# Designing a minibinder for a DUF2489 domain-containing protein

The target is a DUF2489 domain-containing protein from Rhodothermales.

Target sequence: MDSVTERARRAESVAVAQAVLLGDLDAVRGAWGLSRLRHDWEAEDDPDFLFMSGVASETDGFPLGPERSHWHPSALARNDAELAEVIAWWDASVREACRRIVDRYGPTVLGPVAR

Starting minibinder sequence: PSRRERRRRRAVRVFLKMLALLEARYRAHRRHHHHHHHHHHPAAAAGGAGGIPEETFRRTLRAFLEQFRDMLRRADEQ

This is the structural model for those sequences.
Amino acid sequence: MDSVTERARRAESVAVAQAVLLGDLDAVRGAWGLSRLRHDWEAEDDPDFLFMSGVASETDGFPLGPERSHWHPSALARNDAELAEVIAWWDASVREACRRIVDRYGPTVLGPVAR
Amino acid sequence: PSRRERRRRRAVRVFLKMLALLEARYRAHRRHHHHHHHHHHPAAAAGGAGGIPEETFRRTLRAFLEQFRDMLRRADEQ
């Protein structure tokens, strides 16, 4: 395991989790990002990252990218409404997991910094 | 189907995916041990490549069950 890869995965994971907590990224897109970042470092078996992989798998059928242009407008509108409900439903659980991820992998606020 | 039922079904599917991923990690651990039964055990399997040991599997499963109960409770609050 490359220490450069580990540091990159850690920093990216914390950034994604923080973006979710700040409201800059919705719970579903956050879960997708963290699911991809689980691999190749100590998060591989982390229960919060595994939860994110579950949410990502459950939501991977929603058209979020350029494939949207292939959908009939009325079908896309129904899909977007369902997605909004799904995001609202998972928001609390995803945010709790994100909080734990930041606490676990983020820089120690009290450790290296003068208080 | 009702909103509550849709949410419950989604929670079940998330839980089943988490279990499938965890089982795959445990199965990789068992394949590692099975493959090495005829030789002495190298220490090289520490950290991830050989899956997860049974104690870690059980602890993680308990965490998953707690998350699942919470998801079901929230589905029922509607």

Every structure and every change in binding described here comes from computation rather than measurement.

## 1. Binder position 10

In the computational model, does mutating arginine 10 to tyrosine tighten or loosen the complex? It loosens it.

Arg10, on the binder's first helix, forms salt bridges with the target's Glu58 and Glu82 and rests against its Glu58 and Val86. Tyrosine keeps only the Val86 contact, probably because a neutral ring cannot replace a positive charge among these acidic side chains. The starting design remains the running best.

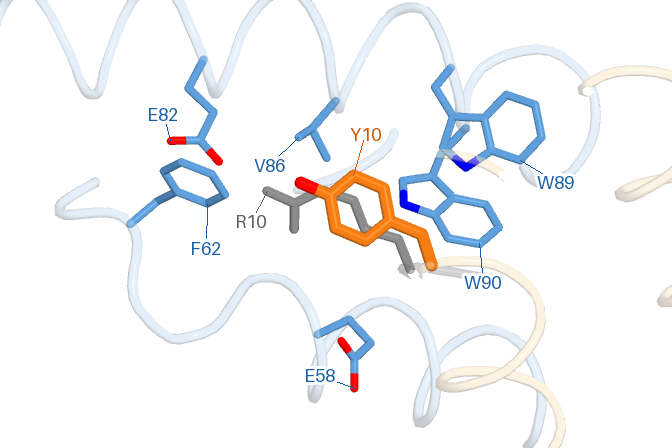
Arginine 10 to tyrosine, with the old side chain gray, the new one orange, and target residues including Glu58, Glu82 and Val86 blue. Dashes in these pictures mark polar contacts in a single prediction; the text goes by what most predictions agree on, which may be fewer bonds.

## 2. Binder position 16

What is the predicted effect of leucine 16 to glutamate on binding? None.

Neither side chain makes a lasting contact with the target from this spot on the first helix, which may be why swapping a hydrocarbon for a charge matters so little. The mutation is not kept.

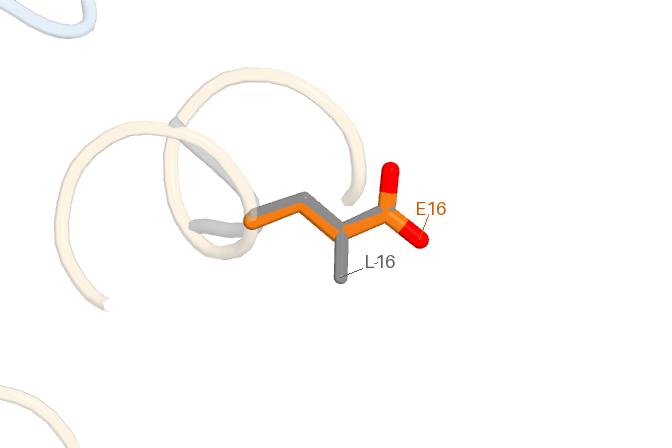
Leucine 16 to glutamate, with no target residue near enough to draw.

## 3. Binder position 71

Is predicted binding enhanced by mutating methionine 71 to alanine? No, it is greatly diminished.

Met71, on the second helix, only grazes the target's Phe51, Trp89, Trp90 and Ser93. Alanine sits against Trp90, while binder Arg74 loses its salt bridge to target Glu96. The contacts hardly explain so large a drop, though methionine may fill space beside the aromatic rings that alanine leaves empty. Met71 stays.

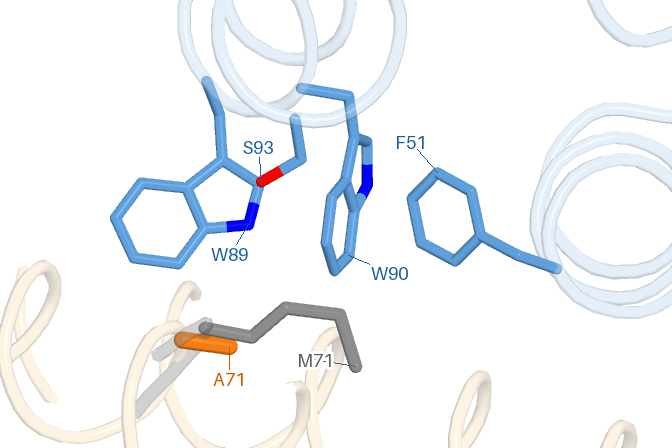
Methionine 71 to alanine, beside the target's Phe51, Trp89, Trp90 and Ser93.

## 4. Binder position 63

Is the alanine 63 to threonine variant predicted to be a stronger binder? Yes, stronger.

On the second helix, Ala63 just reaches the target's Pro47, whereas threonine settles against it. Proline's ring offers a small nonpolar surface, and the larger, branched side chain plausibly closes the gap to it. This variant becomes the running best.

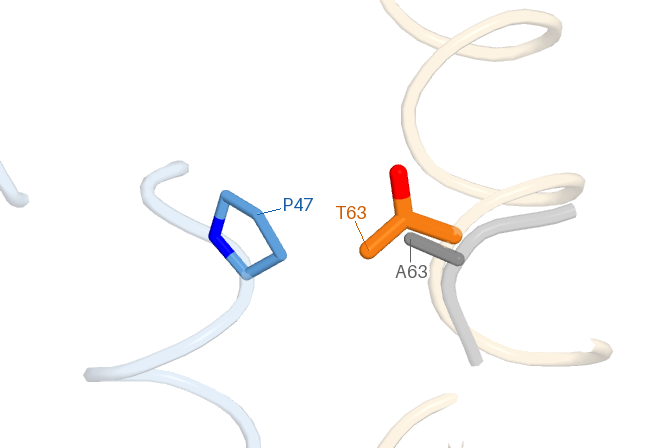
Alanine 63 to threonine, next to the target's Pro47.

## 5. Binder position 7

Does arginine 7 to lysine strengthen the binder's modelled hold on the target? No, binding gets weaker.

Arg7, on the first helix, lies against the target's Trp89 and forms a salt bridge with its Glu85. Lysine keeps the tryptophan contact without the bridge, and binder Asp70 ends up near the similarly charged target Glu96. The contacts alone do not settle what causes the decline. The mutation is dropped.

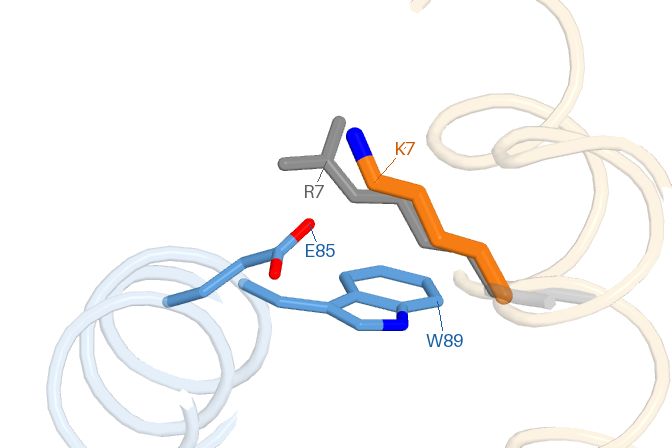
Arginine 7 to lysine, with the target's Glu85 and Trp89.

## 6. Binder positions 21, 22 and 67

How would leucine 21 to arginine, leucine 22 to glutamine and glutamine 67 to leucine together change the predicted interaction? They would weaken it sharply.

Arg21 keeps leucine's contact with target Leu50 and adds salt bridges to the target's Glu44 and Asp45, but also approaches its positive Arg38. Gln22 hydrogen-bonds to Asp45 and leans on Leu50. Binder Leu67 trades glutamine's hydrogen bond with target Asp48 for contact with target Phe51.

Charge repulsion or the loss of the first helix's leucines may outweigh the new contacts, but no single mutation can be blamed. None is kept.

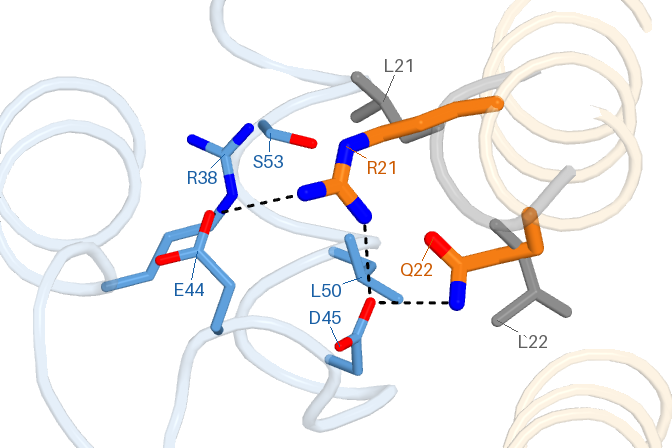
Leucine 21 to arginine and leucine 22 to glutamine, near the target's Arg38, Glu44, Asp45 and Leu50.

## 7. Binder position 60

Does threonine 60 to arginine tighten or loosen the modelled complex? Neither; it is essentially unchanged.

Thr60, on the second helix, skims the target's Asp45 and Pro47. Arginine presses against them, forming a salt bridge with Asp45 and a hydrogen bond to its backbone. However, binder Thr63 loses its contact with Pro47, so gains and losses may cancel. Thr60 stays.

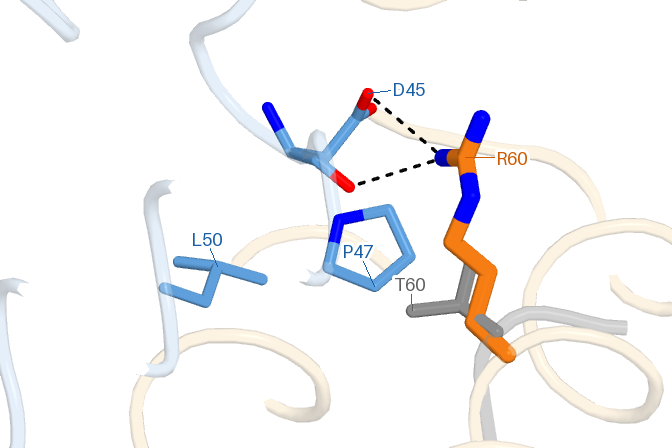
Threonine 60 to arginine, with the target's Asp45, Pro47 and Leu50.

## 8. Binder position 7

What verdict describes the predicted consequence of arginine 7 to asparagine? Improvement.

Asparagine gives up the salt bridge to target Glu85 but still touches target Trp89. Binder Arg10 leaves the target's Glu58 and Glu82 and comes to lie on Trp89, while binder Arg74 gains contact with target Ala92. The benefit may be indirect, with a small polar neighbour letting Arg10 reach the aromatic ring. This variant is the new running best.

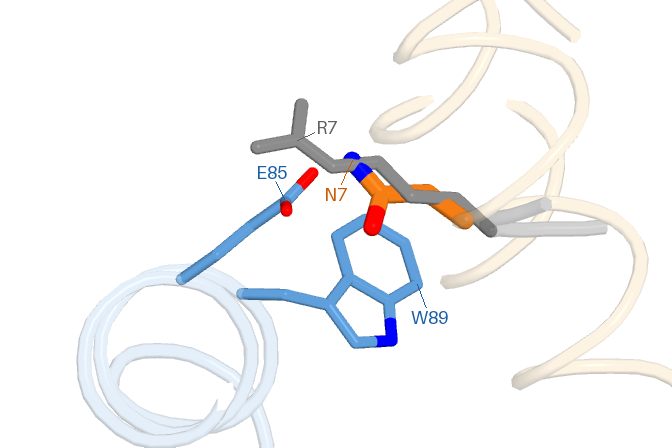
Arginine 7 to asparagine, with the target's Glu85 and Trp89.

## 9. Binder position 7

Is computed binding enhanced by asparagine 7 to leucine? No, it is diminished.

Leucine also touches target Trp89, but binder Arg10 loses that ring and the salt bridge it makes to target Glu85 in the running best. Binder Arg3 pairs with Glu85 instead, and binder Gln67 loses its hydrogen bond to target Asp48. This suggests that position 7 matters through its neighbours. Asn7 stays.

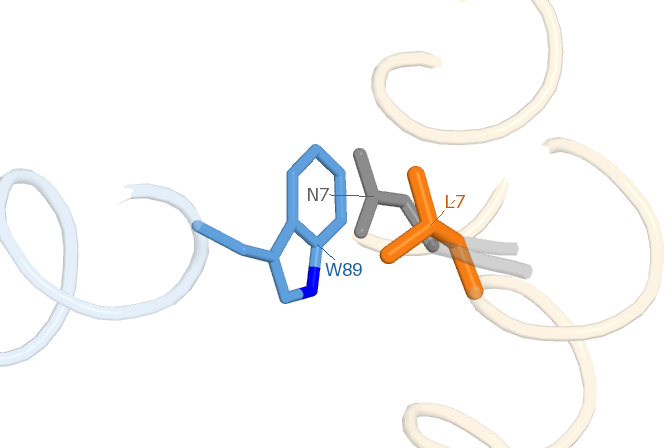
Asparagine 7 to leucine, beside the target's Trp89.

## 10. Binder positions 6, 60 and 63

Do arginine 6 to asparagine, threonine 60 to lysine and threonine 63 to tryptophan make a stronger binder? No, the prediction is a weaker one.

Lys60 meets target Asp45 and hydrogen-bonds to its backbone, while Trp63 keeps target Pro47 and reaches target Arg100. However, Asn6 lacks arginine's salt bridge to target Glu85, binder Arg10 also lets go of Glu85, and binder Gln67 loses its bond to target Asp48. Losing partners for Glu85 may be the cost, though the mutations are not tested separately. All are dropped.

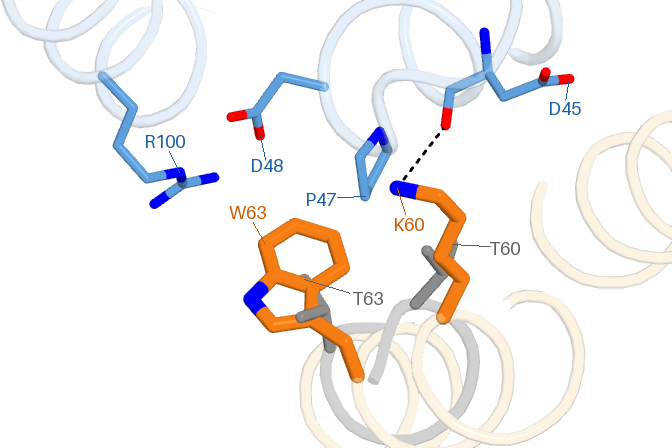
Threonine 63 to tryptophan and threonine 60 to lysine, near the target's Asp45, Pro47, Asp48 and Arg100.

## 11. Binder positions 7, 14 and 64

Do asparagine 7 to aspartate, valine 14 to lysine and phenylalanine 64 to leucine strengthen the binder's hold? No, predicted binding gets far weaker.

The model cannot place this variant reliably, so its contacts are unknown. In the running best, Val14 nestles among the target's Phe51, Gly54, Val55, Glu58 and Trp90, Phe64 covers the target's Pro47 and Leu50, and Asn7 touches its Trp89. Burying a lysine in Val14's largely nonpolar site could be costly, but the other mutations may contribute. None is carried forward.

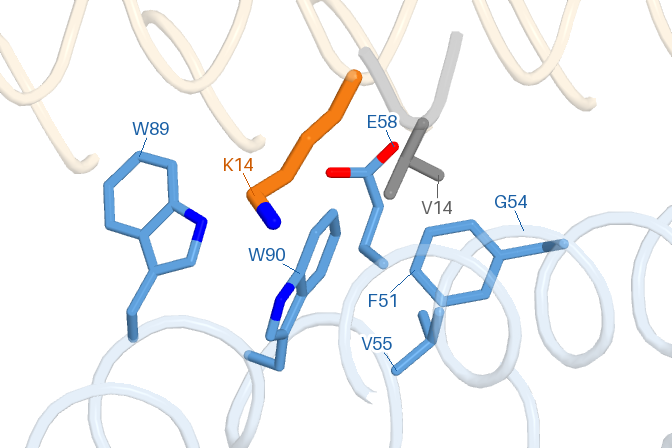
Valine 14 to lysine, among the target's Phe51, Gly54, Val55, Glu58, Trp89 and Trp90.

## 12. Binder position 3

How would arginine 3 to lysine change the modelled interaction? It likely wouldn't change it.

Near the start of the first helix, either side chain only brushes target Glu85. Keeping the charge at such a peripheral position presumably disturbs little. Arg3 stays.

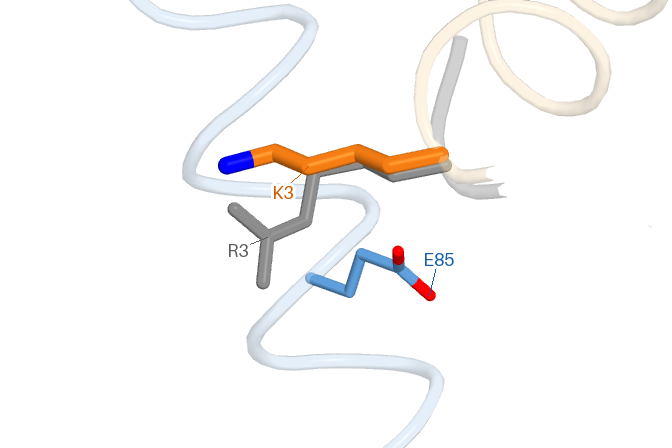
Arginine 3 to lysine, near the target's Glu85.

## 13. Binder position 75

In the model, does alanine 75 to valine tighten or loosen the complex? Neither; it holds about as before.

Both side chains rest on target Trp89 from the end of the second helix. Valine's extra bulk seems tolerated but finds no new partner, and the running best keeps alanine.

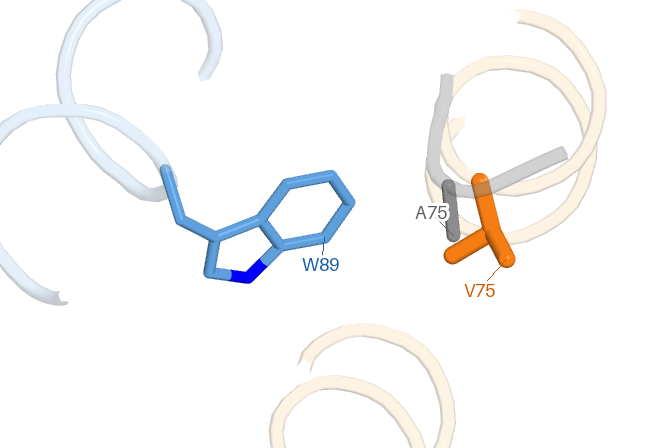
Alanine 75 to valine, beside the target's Trp89.

## 14. Binder positions 64, 71 and 75

In brief, what is the predicted result of phenylalanine 64 to tyrosine, methionine 71 to isoleucine and alanine 75 to methionine? A steep decline.

Tyr64 loses phenylalanine's contact with target Leu50 and scarcely reaches target Pro47. Ile71 meets the target's Phe51 and Ser93, whereas Met71 rests on its Trp90 in the running best. Met75 stays on target Trp89, but binder Arg10 loses that ring and its bridge to target Glu85.

These changes in shape probably spoil a close nonpolar fit, although their shares cannot be separated. The running best stands.

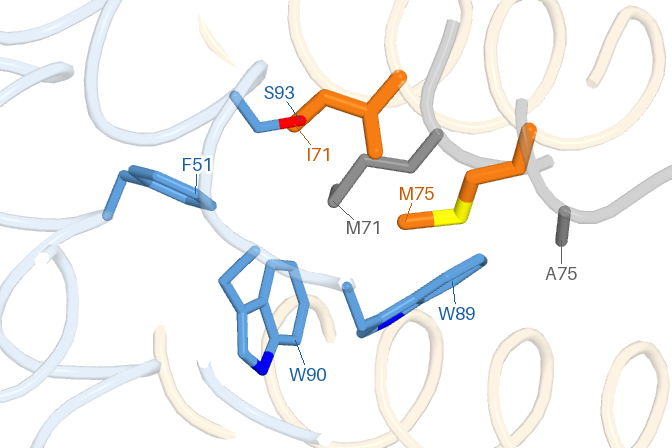
Methionine 71 to isoleucine and alanine 75 to methionine, with the target's Phe51, Trp89, Trp90 and Ser93.

## 15. Binder position 14

Is binding expected to be enhanced by valine 14 to serine? No, it is severely diminished.

Serine retains target Trp90 but gives up valine's contacts with the target's Phe51, Gly54, Val55 and Glu58. The links from binder Arg10 to target Glu85 and from binder Gln67 to target Asp48 also disappear. Serine is probably too small and polar for this site, a reading consistent with the earlier variant containing Lys14. Valine stays.

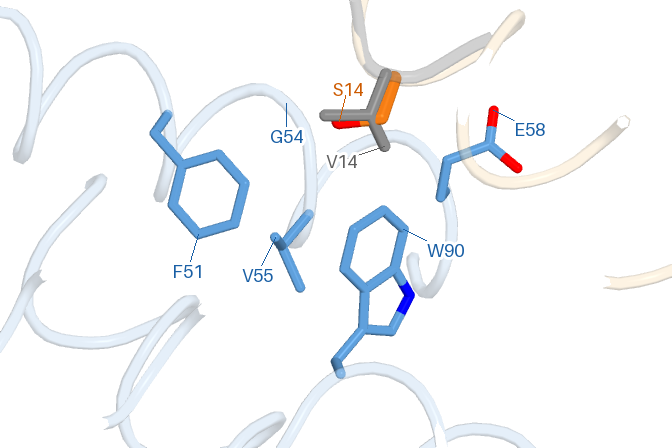
Valine 14 to serine, among the target's Phe51, Gly54, Val55, Glu58 and Trp90.

## 16. Binder position 7

Is the asparagine 7 to isoleucine variant a stronger binder in the model? No, it is a much weaker one.

Isoleucine still touches target Trp89, but binder Arg74 loses that ring, and binder Arg10 switches from the target's Glu85 back to its Glu58 and Glu82. As with leucine, a greasier side chain appears to unsettle the surrounding contacts. They do not show why isoleucine costs more. Asn7 is retained.

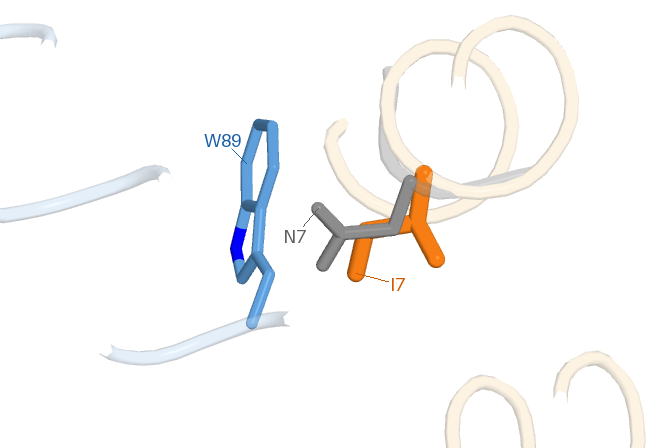
Asparagine 7 to isoleucine, beside the target's Trp89.

## 17. Binder positions 29, 50 and 67

Do histidine 29 to tryptophan, glycine 50 to tyrosine and glutamine 67 to methionine strengthen the binder's hold? Yes, they strengthen predicted binding.

Binder position 29, on the first helix, and position 50, in the loop, have no stable target contact before or after. Met67 exchanges glutamine's hydrogen bond to target Asp48 for contact with target Phe51.

A flexible nonpolar side chain suits an aromatic ring, but Met67 is never tested alone, and Leu67 makes the same exchange in variant 6, which fares badly. The gain belongs to the combination, which is carried forward.

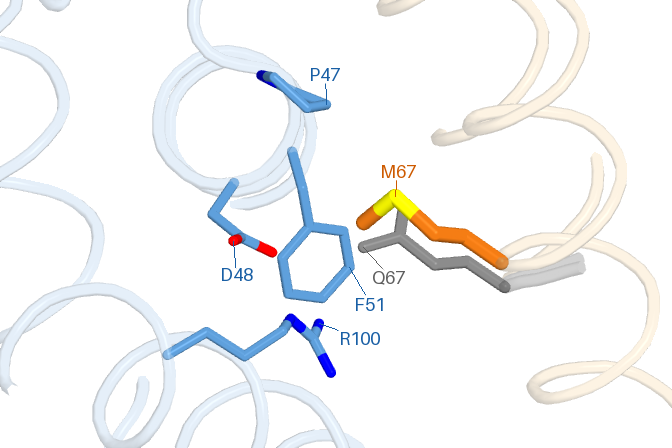
Glutamine 67 to methionine, with the target's Pro47, Asp48, Phe51 and Arg100.

## The final design

Variant 17 is the overall best and is predicted to bind far better than the starting design. It carries arginine 7 to asparagine, histidine 29 to tryptophan, glycine 50 to tyrosine, alanine 63 to threonine and glutamine 67 to methionine.

Final sequence: PSRRERNRRRAVRVFLKMLALLEARYRAWRRHHHHHHHHHHPAAAAGGAYGIPEETFRRTLRTFLEMFRDMLRRADEQ

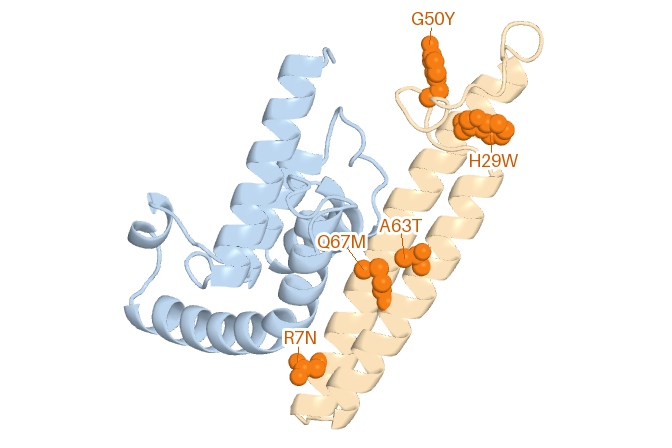
The final complex, with the target pale blue, the binder pale orange, and side chains that differ from the start as orange spheres.

## What this target wants from a binder

The predictions favor a closely fitted nonpolar centre. Binder Val14, Met18, Met67 and Met71 cover the patch around the target's Phe51 and Trp90, while binder Leu21, Thr63 and Phe64 cover its Pro47 and Leu50. Single mutations support valine over serine at 14, methionine over alanine at 71, and threonine over alanine at 63.

Around that centre, the models favor positive side chains facing acidic ones. Binder Arg6 and Arg10 pair with the target's Glu85, Arg13 with its Glu58, Arg25 with its Asp45, and Arg74 with its Glu96. Of these, only Arg10 is tested alone. Beside target Trp89, binder position 7 does best with asparagine, ahead of arginine, lysine, leucine and isoleucine.

The predictions argue against shrinking binder residues 14 or 71, replacing Arg10 with tyrosine, or putting a branched hydrocarbon at 7. They also give little reward for an extra salt bridge that comes at the expense of existing packing, as at binder position 60.